# Fitting a minibinder to an anti-anti-sigma factor

The target is an anti-anti-sigma factor from Cellvibrionales, possibly a single domain of it: MSSGKILVYDDAGNYLLKLTGDVRVTLCGTLNRHMDMIFGSRMVNQVVIDMMEAECLDSTTLGILAKLGFHCRREYGVDAKIFCHNPSILRMLEVMGFDEIFDIFDQDIGKSVATIALEPITSEDAEIRRQVLEAHKTLIELCPENNAQFYDLINALESSS

The starting design is a 63-residue minibinder: MDEKVKKFIEFVLGNYKVVGILSDVVDQLDLEILNGPGEEILIEFFEKERKDVYEEFIKYLKQ

Computed backbone of the complex, before any changes:
Amino acid sequence: MSSGKILVYDDAGNYLLKLTGDVRVTLCGTLNRHMDMIFGSRMVNQVVIDMMEAECLDSTTLGILAKLGFHCRREYGVDAKIFCHNPSILRMLEVMGFDEIFDIFDQDIGKSVATIALEPITSEDAEIRRQVLEAHKTLIELCPENNAQFYDLINALESSS
Amino acid sequence: MDEKVKKFIEFVLGNYKVVGILSDVVDQLDLEILNGPGEEILIEFFEKERKDVYEEFIKYLKQ
């Protein structure tokens, strides 16, 4: 199992986000910070999420990506694309309702681009709680039927803040 | 969801620094969604892998 990395490419409104290895709660600050850059863009032509080398993604990571997917549809009128072949990740995407807001492809992107690895950031405890809370609320919004088990986590995080 | 599981989540998030604990909680909740009937997967994980936390939870329940 590889340590997780987040790599990015950005050219003229064409964004690529590549996830490799084990991407979990510990990288959520890094991921959210980069998402804020995309959220601030005036022009977005395409957003691609490359999961071809991802080994494990947790629901916090997926919730942050769902935020991005909703933003792309609501603000730019585009469906972000996911490329993934790992059966366990594809099942998780399906169960959590990702096909509602992403176009999902089980195939390689085909053309590589020069990506830059993001440096991991360390977040304070309260910031991590808020990011996890927001991510799981987003998953509830995406598919309430399938993600209802997260309500206890959400309630506990809201009670302890 | 099971009342014991609800109490466990509240206990851990109220009494522990969250960095590693929250990752473990999220991982086990994700497994419950993928596998369906995983009533106490979360608590059993802590009993095996974080016994210190589990034993404090048992003391908490006795109050």

The site on the target is mostly helical. One part runs from Asp125 through Arg129 to His136, and another includes Gln149, Phe150, Asp152, Leu153, Ala156 and Leu157. The target also contributes Ser59, Thr60, Arg91, Met92, Val95 and Met96, along with the loop residues Arg24, Val25 and Asp58.

Every structure and every change in binding described here is a prediction, not a measurement. Each step makes substitutions in the running best and is compared with it.

## 1. L13Y and K17N

What happens when L13Y puts an aromatic ring in the binder's first helix and K17N removes a charge from the following loop?

Result: The modelled interface deteriorates, and the starting design remains the running best. Binder Leu13 rests against target Ala156 and Leu157 and makes a backbone hydrogen bond to Arg129, while binder Lys17 only grazes target Asp125. The variant cannot be placed reliably. Tyrosine may be too bulky here, though neither substitution is tested alone.

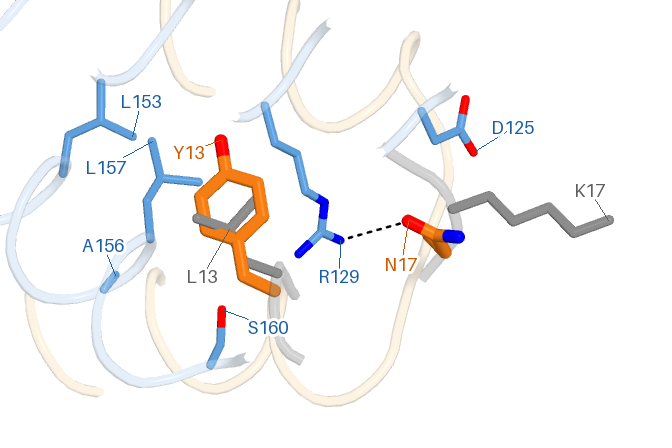
L13Y and K17N near target Asp125, Arg129, Ala156 and Leu157, with old side chains gray, new ones orange and target residues blue. Only one of the repeated predictions is pictured each time, with dashes for its possible hydrogen bonds; some don't hold up in repeat predictions, and the text doesn't count them.

## 2. K6Q and S23H

How does the binder fare with K6Q in its first helix and S23H in its second?

Result: The pair is dropped because the modelled interface deteriorates. Binder Lys6 lies against target Asp152, and binder Ser23 brushes target Arg24 and Val25. Losing a positive charge beside the aspartate could matter, but the variant has no dependable pose to check this against.

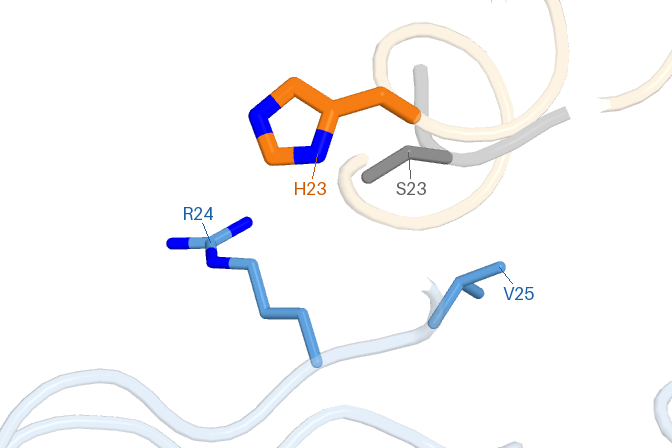
S23H beside target Arg24 and Val25, with the variant overlaid on the earlier pose.

## 3. E32A and P37A

What do two alanines do, E32A in the second helix and P37A in the loop after it?

Result: The modelled interface improves greatly, making this the running best. Binder position 32 skims target Gln149 both before and after. Binder Pro37 has no lasting contact, whereas Ala37 makes a backbone hydrogen bond to that glutamine. Binder Glu39 also settles against target Gln149, although near the like charge of Asp152.

Replacing proline frees a backbone NH and relaxes the chain's geometry, which may let the loop engage. E32A could contribute too.

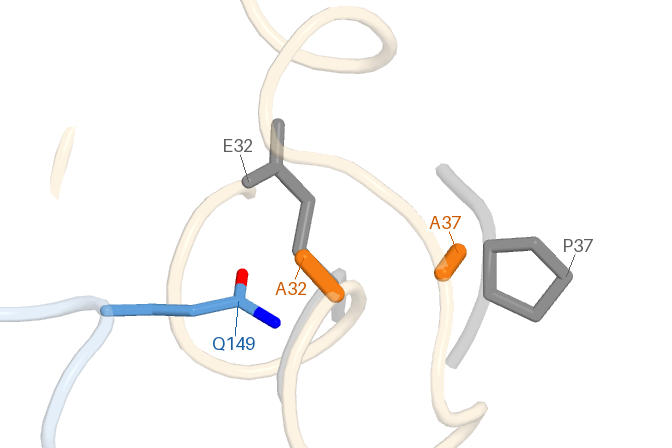
P37A and E32A with target Gln149.

## 4. I9Q and Y16M

What follows from I9Q in the first helix together with Y16M in the adjoining loop?

Result: The modelled interface deteriorates sharply, and neither is kept. Binder Ile9 sits against target Asp152, Leu153 and Ala156, while binder Tyr16 hardly reaches target Arg129. No trustworthy pose emerges for the variant. A polar amide plausibly suits this partly nonpolar patch less well than isoleucine.

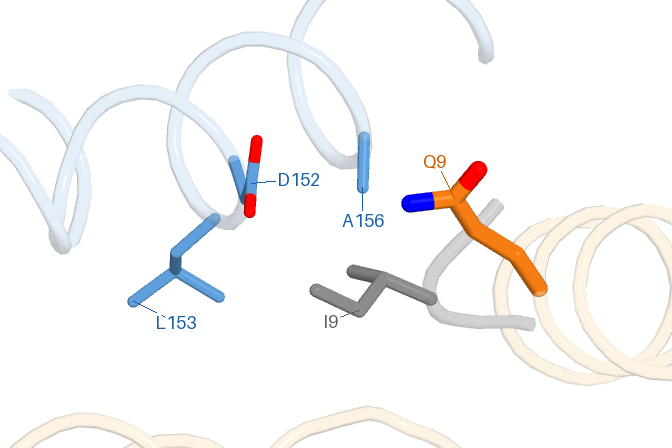
I9Q with target Asp152, Leu153 and Ala156.

## 5. K6R, L13V, K17Q and E39G

How does the design respond to K6R and L13V in the first helix, K17Q in the loop and E39G in the third helix?

Result: The modelled interface improves, and all four substitutions enter the running best. Binder Arg6 leans on target Asp152, which Lys6 only grazes in the preceding best. The smaller Val13 keeps leucine's contacts with target Arg129, Ala156 and Leu157, and binder Gln17 stays peripheral.

Binder Gly39 trades packing on target Gln149 for a backbone hydrogen bond and removes a negative charge near target Asp152. That relief may help offset the packing lost by binder Met1, Ile9 and Glu10, but the credit cannot be divided.

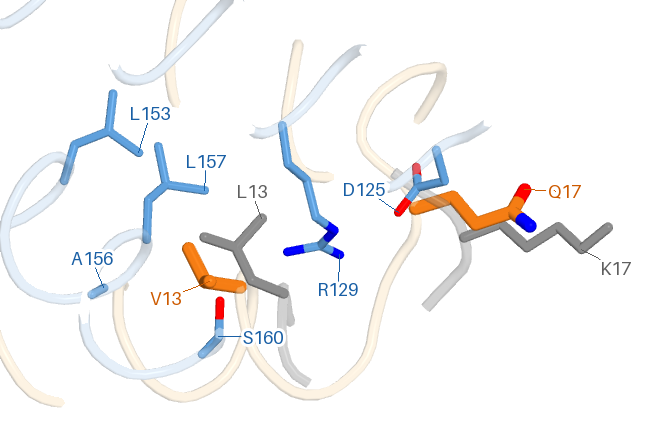
L13V and K17Q with target Asp125, Arg129, Ala156 and Leu157.

## 6. R6K, I9K, V19F and L34S

What if R6K and I9K place lysines in the first helix while V19F and L34S alter the second?

Result: There is a large deterioration in the modelled interface, so the running best stands. Before the change, binder Arg6 meets target Asp152, and three nonpolar binder residues have target partners: Ile9 with Asp152 and Leu153, Val19 with Ile128, and Leu34 with Met92 and Val95. The variant's placement is uncertain. Making two of these three polar and enlarging the other probably disrupts their packing.

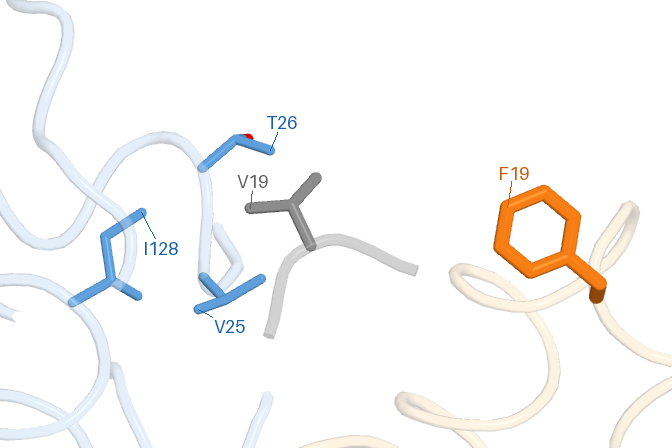
V19F near target Val25, Thr26 and Ile128, with the variant overlaid on the earlier pose.

## 7. V13E, Q17P, D30E and I33A

Where does the design stand after V13E in the first helix, Q17P in the loop, and D30E and I33A in the second helix?

Result: The modelled interface deteriorates markedly, and the set is discarded. Binder Glu13 gains a salt bridge to target Arg129 and a hydrogen bond to Ser160, while binder Pro17 makes no stable contact.

Binder Asp30 hydrogen-bonds to both the side chain and backbone of target Ser59 and touches Met92 and Met96. The longer Glu30 keeps only the backbone bond of the two, leaves the methionines and approaches negatively charged target Asp58. Binder Ala33 gives up isoleucine's packing on target Gln149 and Phe150. These losses seem to outweigh the new salt bridge.

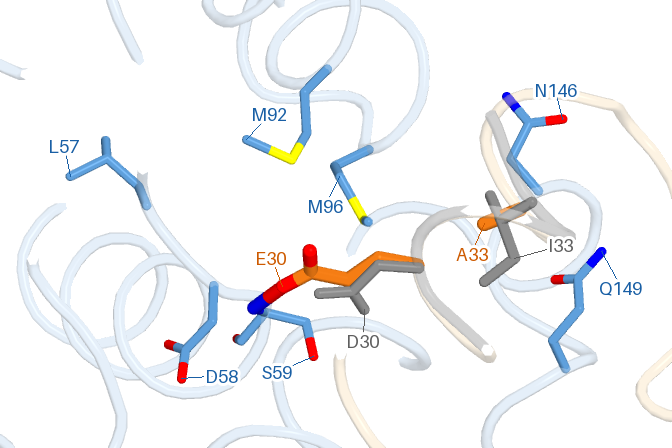
D30E and I33A with target Asp58, Ser59, Met92, Met96 and Gln149.

## 8. L22E, L29Y, I33F and G38T

What comes of L22E, L29Y and I33F along the second helix, plus G38T in the next loop?

Result: None is retained, as the modelled interface deteriorates severely. Binder Leu29 and Ile33 both contact target Phe150, and they also reach target Leu153 and Gln149, respectively. Binder Leu22 and Gly38 make only glancing contacts. Two aromatic rings might crowd the target's phenylalanine, but without a reliable pose this remains a guess.

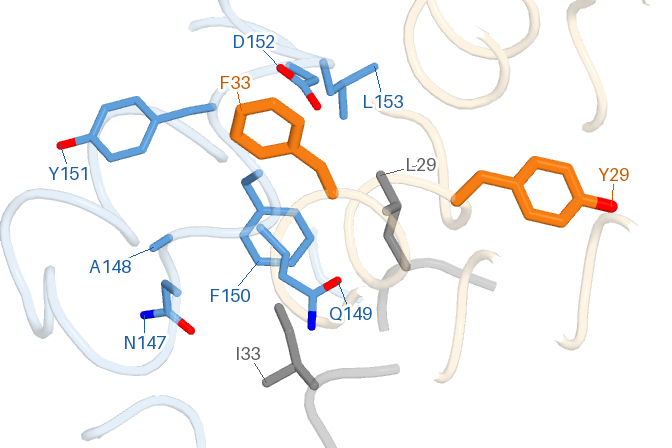
I33F and L29Y near target Gln149, Phe150 and Leu153, with the variant overlaid on the earlier pose.

## 9. E10V and V26Q

What is the effect of a nonpolar E10V in the first helix and a polar V26Q in the second?

Result: The modelled interface deteriorates, leaving the running best unchanged. Binder Val10 gains packing on target Ala156, and binder Gln26 stays against target His136 while adding a hydrogen bond to Thr60. Elsewhere, binder Asp30 loses target Met92, binder Gly39 loses its bond to target Gln149, and binder Asp2 nears the like charge of target Asp152. The local gains may come at the expense of the wider fit.

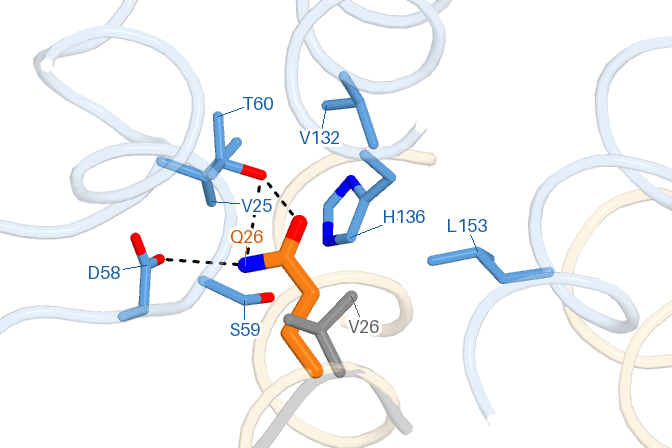
V26Q with target Asp58, Thr60 and His136.

## 10. Q17P and D30E

How do Q17P and D30E behave without their companions from step 7?

Result: The modelled interface again deteriorates greatly, and both are set aside. Binder Pro17, like glutamine, only skims target Asp125 and Arg129. Binder Glu30 hydrogen-bonds to target Ser59 and Thr60 but sits near Asp58 and away from the methionines. The pose shifts, and despite some new contacts, binder Leu29 parts from target Phe150 and Leu153.

Glutamate's extra carbon may put the helix out of register, although proline's effect on the loop cannot be excluded.

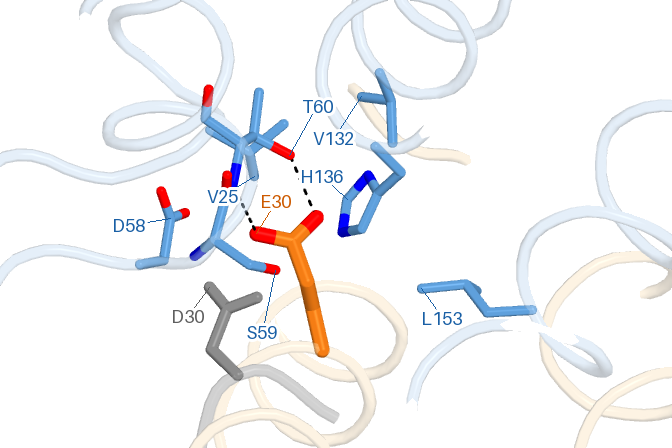
D30E near target Asp58, Ser59, Thr60 and His136, with the old binder overlaid on the new pose.

## 11. E10W and D30I

What if two helical acids become hydrophobic, through E10W and D30I?

Result: A steep deterioration of the modelled interface rules out the pair. Binder Glu10 scarcely meets target Ala156, whereas binder Asp30 is hydrogen-bonded to target Ser59. The variant finds no convincing pose. An isoleucine side chain cannot form those bonds, which is a likely cause, though tryptophan's bulk could also interfere.

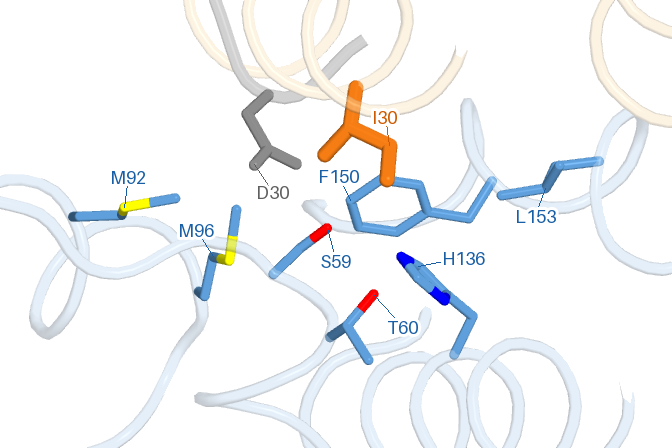
D30I near target Ser59, Thr60, Met92 and Met96, with the variant overlaid on the earlier pose.

## 12. E10L and V19Q

How does E10L in the first helix combine with V19Q early in the second?

Result: The modelled interface deteriorates substantially, and the running best holds. Binder Leu10 gains contact with target Ala156, but binder Gln19 loses valine's packing on target Ile128 and finds no steady replacement. That small hydrophobic contact may matter more than its size suggests.

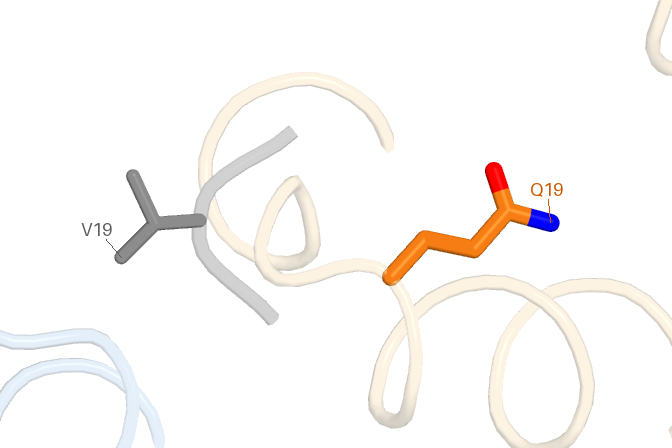
V19Q with the old binder overlaid on the new pose and no target residue close enough to draw.

## 13. Q17K and V18S

What happens in the loop between the first two helices when Q17K restores lysine and V18S adds a hydroxyl?

Result: This variant becomes the running best, as the modelled interface improves. Binder Lys17 sits near the like charge of target Arg129, and binder Ser18 loses valine's faint touch on target Asp125. Binder Val19 now rests against that aspartate, while binder Leu34 loses target Val95. These contacts do not clearly explain the gain.

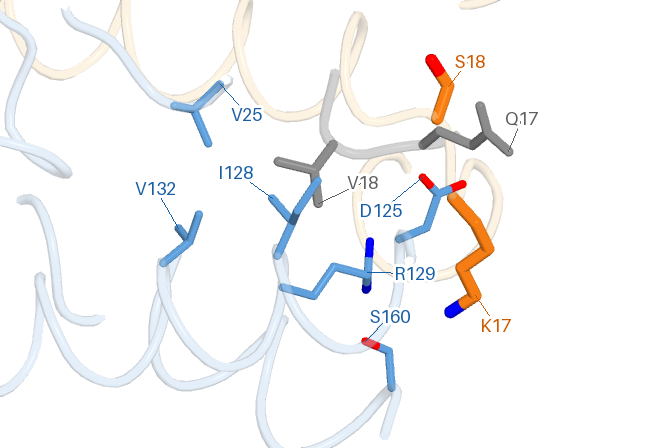
Q17K and V18S with target Asp125, Ile128 and Arg129.

## 14. L22W and I33W

What do two tryptophans, L22W and I33W, do on the second helix?

Result: The modelled interface deteriorates heavily, so neither goes forward. Binder Trp22 keeps target Arg129 but loses Val132. Binder Trp33 reaches target Val95 and Met96 and hydrogen-bonds to the backbone of Asn146, yet leaves Phe150. Binder Leu29 also loses that phenylalanine, and binder Ala37 loses its bond to target Gln149. The large rings appear to displace useful contacts.

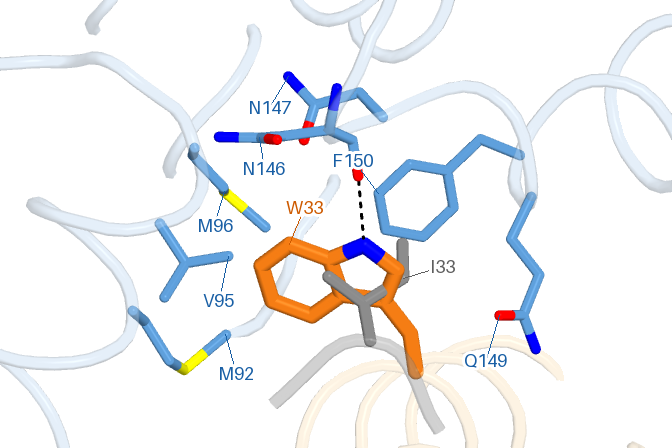
I33W with target Val95, Met96, Asn146, Gln149 and Phe150.

## 15. R6H and I33S

How does the design fare with R6H in the first helix and I33S in the second?

Result: The running best is unchanged, since the modelled interface deteriorates. Binder His6 stays against target Asp152 and adds a hydrogen bond to it. Binder Ser33 touches target Gln149 but no longer Phe150, and the backbone bond from binder Ala37 disappears. Together with the alanine, phenylalanine and tryptophan variants, this suggests that position 33 suits a medium-sized aliphatic side chain.

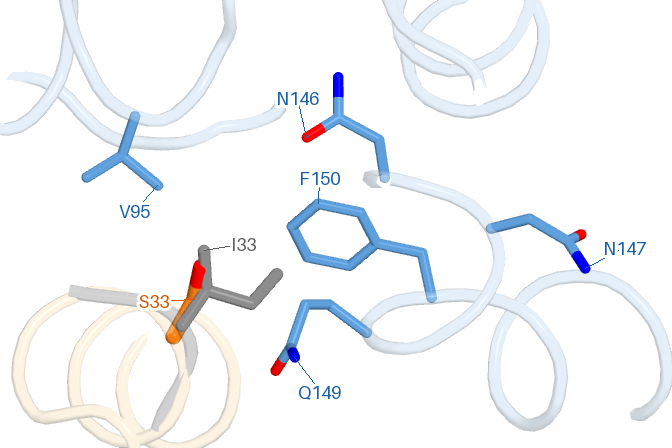
I33S with target Val95, Asn146, Gln149 and Phe150.

## 16. E10D and L34Q

What follows when E10D shortens an acid in the first helix and L34Q puts an amide late in the second?

Result: The modelled interface deteriorates strongly, and the pair is dropped. Binder position 10 remains in faint contact with target Ala156. Binder Leu34 lies against target Arg91 and Met92; its replacement keeps Met92 but turns to target Asp58 and hydrogen-bonds to the backbone of Leu57. Binder Val19 also loses target Asp125. The new bond may not repay the cost of taking an amide out of water.

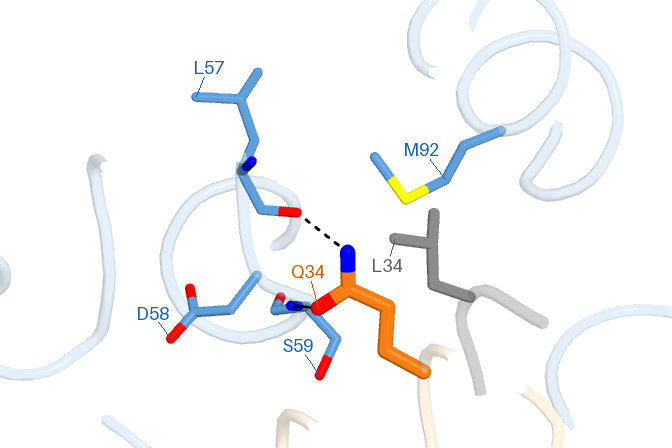
L34Q near target Leu57, Asp58, Ser59 and Met92, with the old binder overlaid on the new pose.

## The overall best design

The design from step 13 ranks best overall: MDEKVRKFIEFVVGNYKSVGILSDVVDQLDLAILNGAGGEILIEFFEKERKDVYEEFIKYLKQ

It differs from the start by K6R, L13V, V18S, E32A, P37A and E39G, with position 17 back at lysine. Its modelled interface is greatly improved over the start and is predicted with confidence.

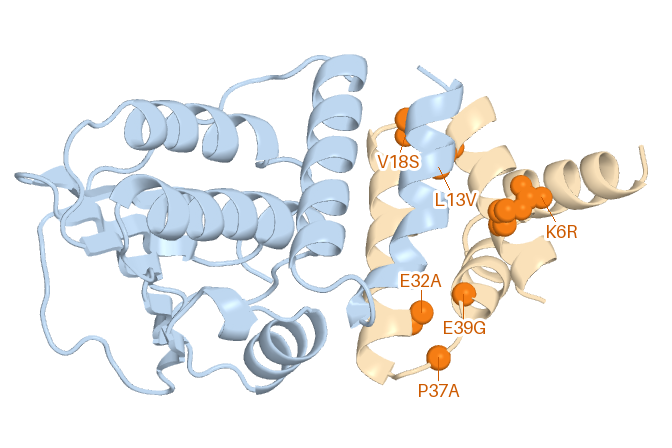
The final complex, with the target pale blue, the binder pale orange and side chains that differ from the start as orange spheres.

## What this target wants from a binder

Because substitutions come in groups, preferences at single positions are inferences. The predictions favor an interface carried by the binder's second helix, with a short acid, Asp30, hydrogen-bonded to target Ser59. Around it they favor aliphatic binder residues of moderate size: Leu29 and Ile33 on target Phe150, Leu34 on target Met92, Val26 on target His136, Leu22 on target Val132 and Val19 on target Ile128. Binder Asp27 forms a salt bridge with target Arg24, though it is never varied.

On the first helix, the predictions favor nonpolar Ile9, compact Val13 against target Ala156 and Leu157, and Arg6 beside target Asp152. Beyond the second helix, they favor small residues at binder positions 37 and 39, with a backbone free to reach target Gln149 and no acid beside target Asp152.

They disfavor lengthening or removing the acid at binder position 30, putting polar groups at the aliphatic contacts, and enlarging those contacts into aromatic rings. An added hydrogen bond or salt bridge is not enough by itself, and the predictions favor designs that also preserve the fit around target Ser59 and Phe150.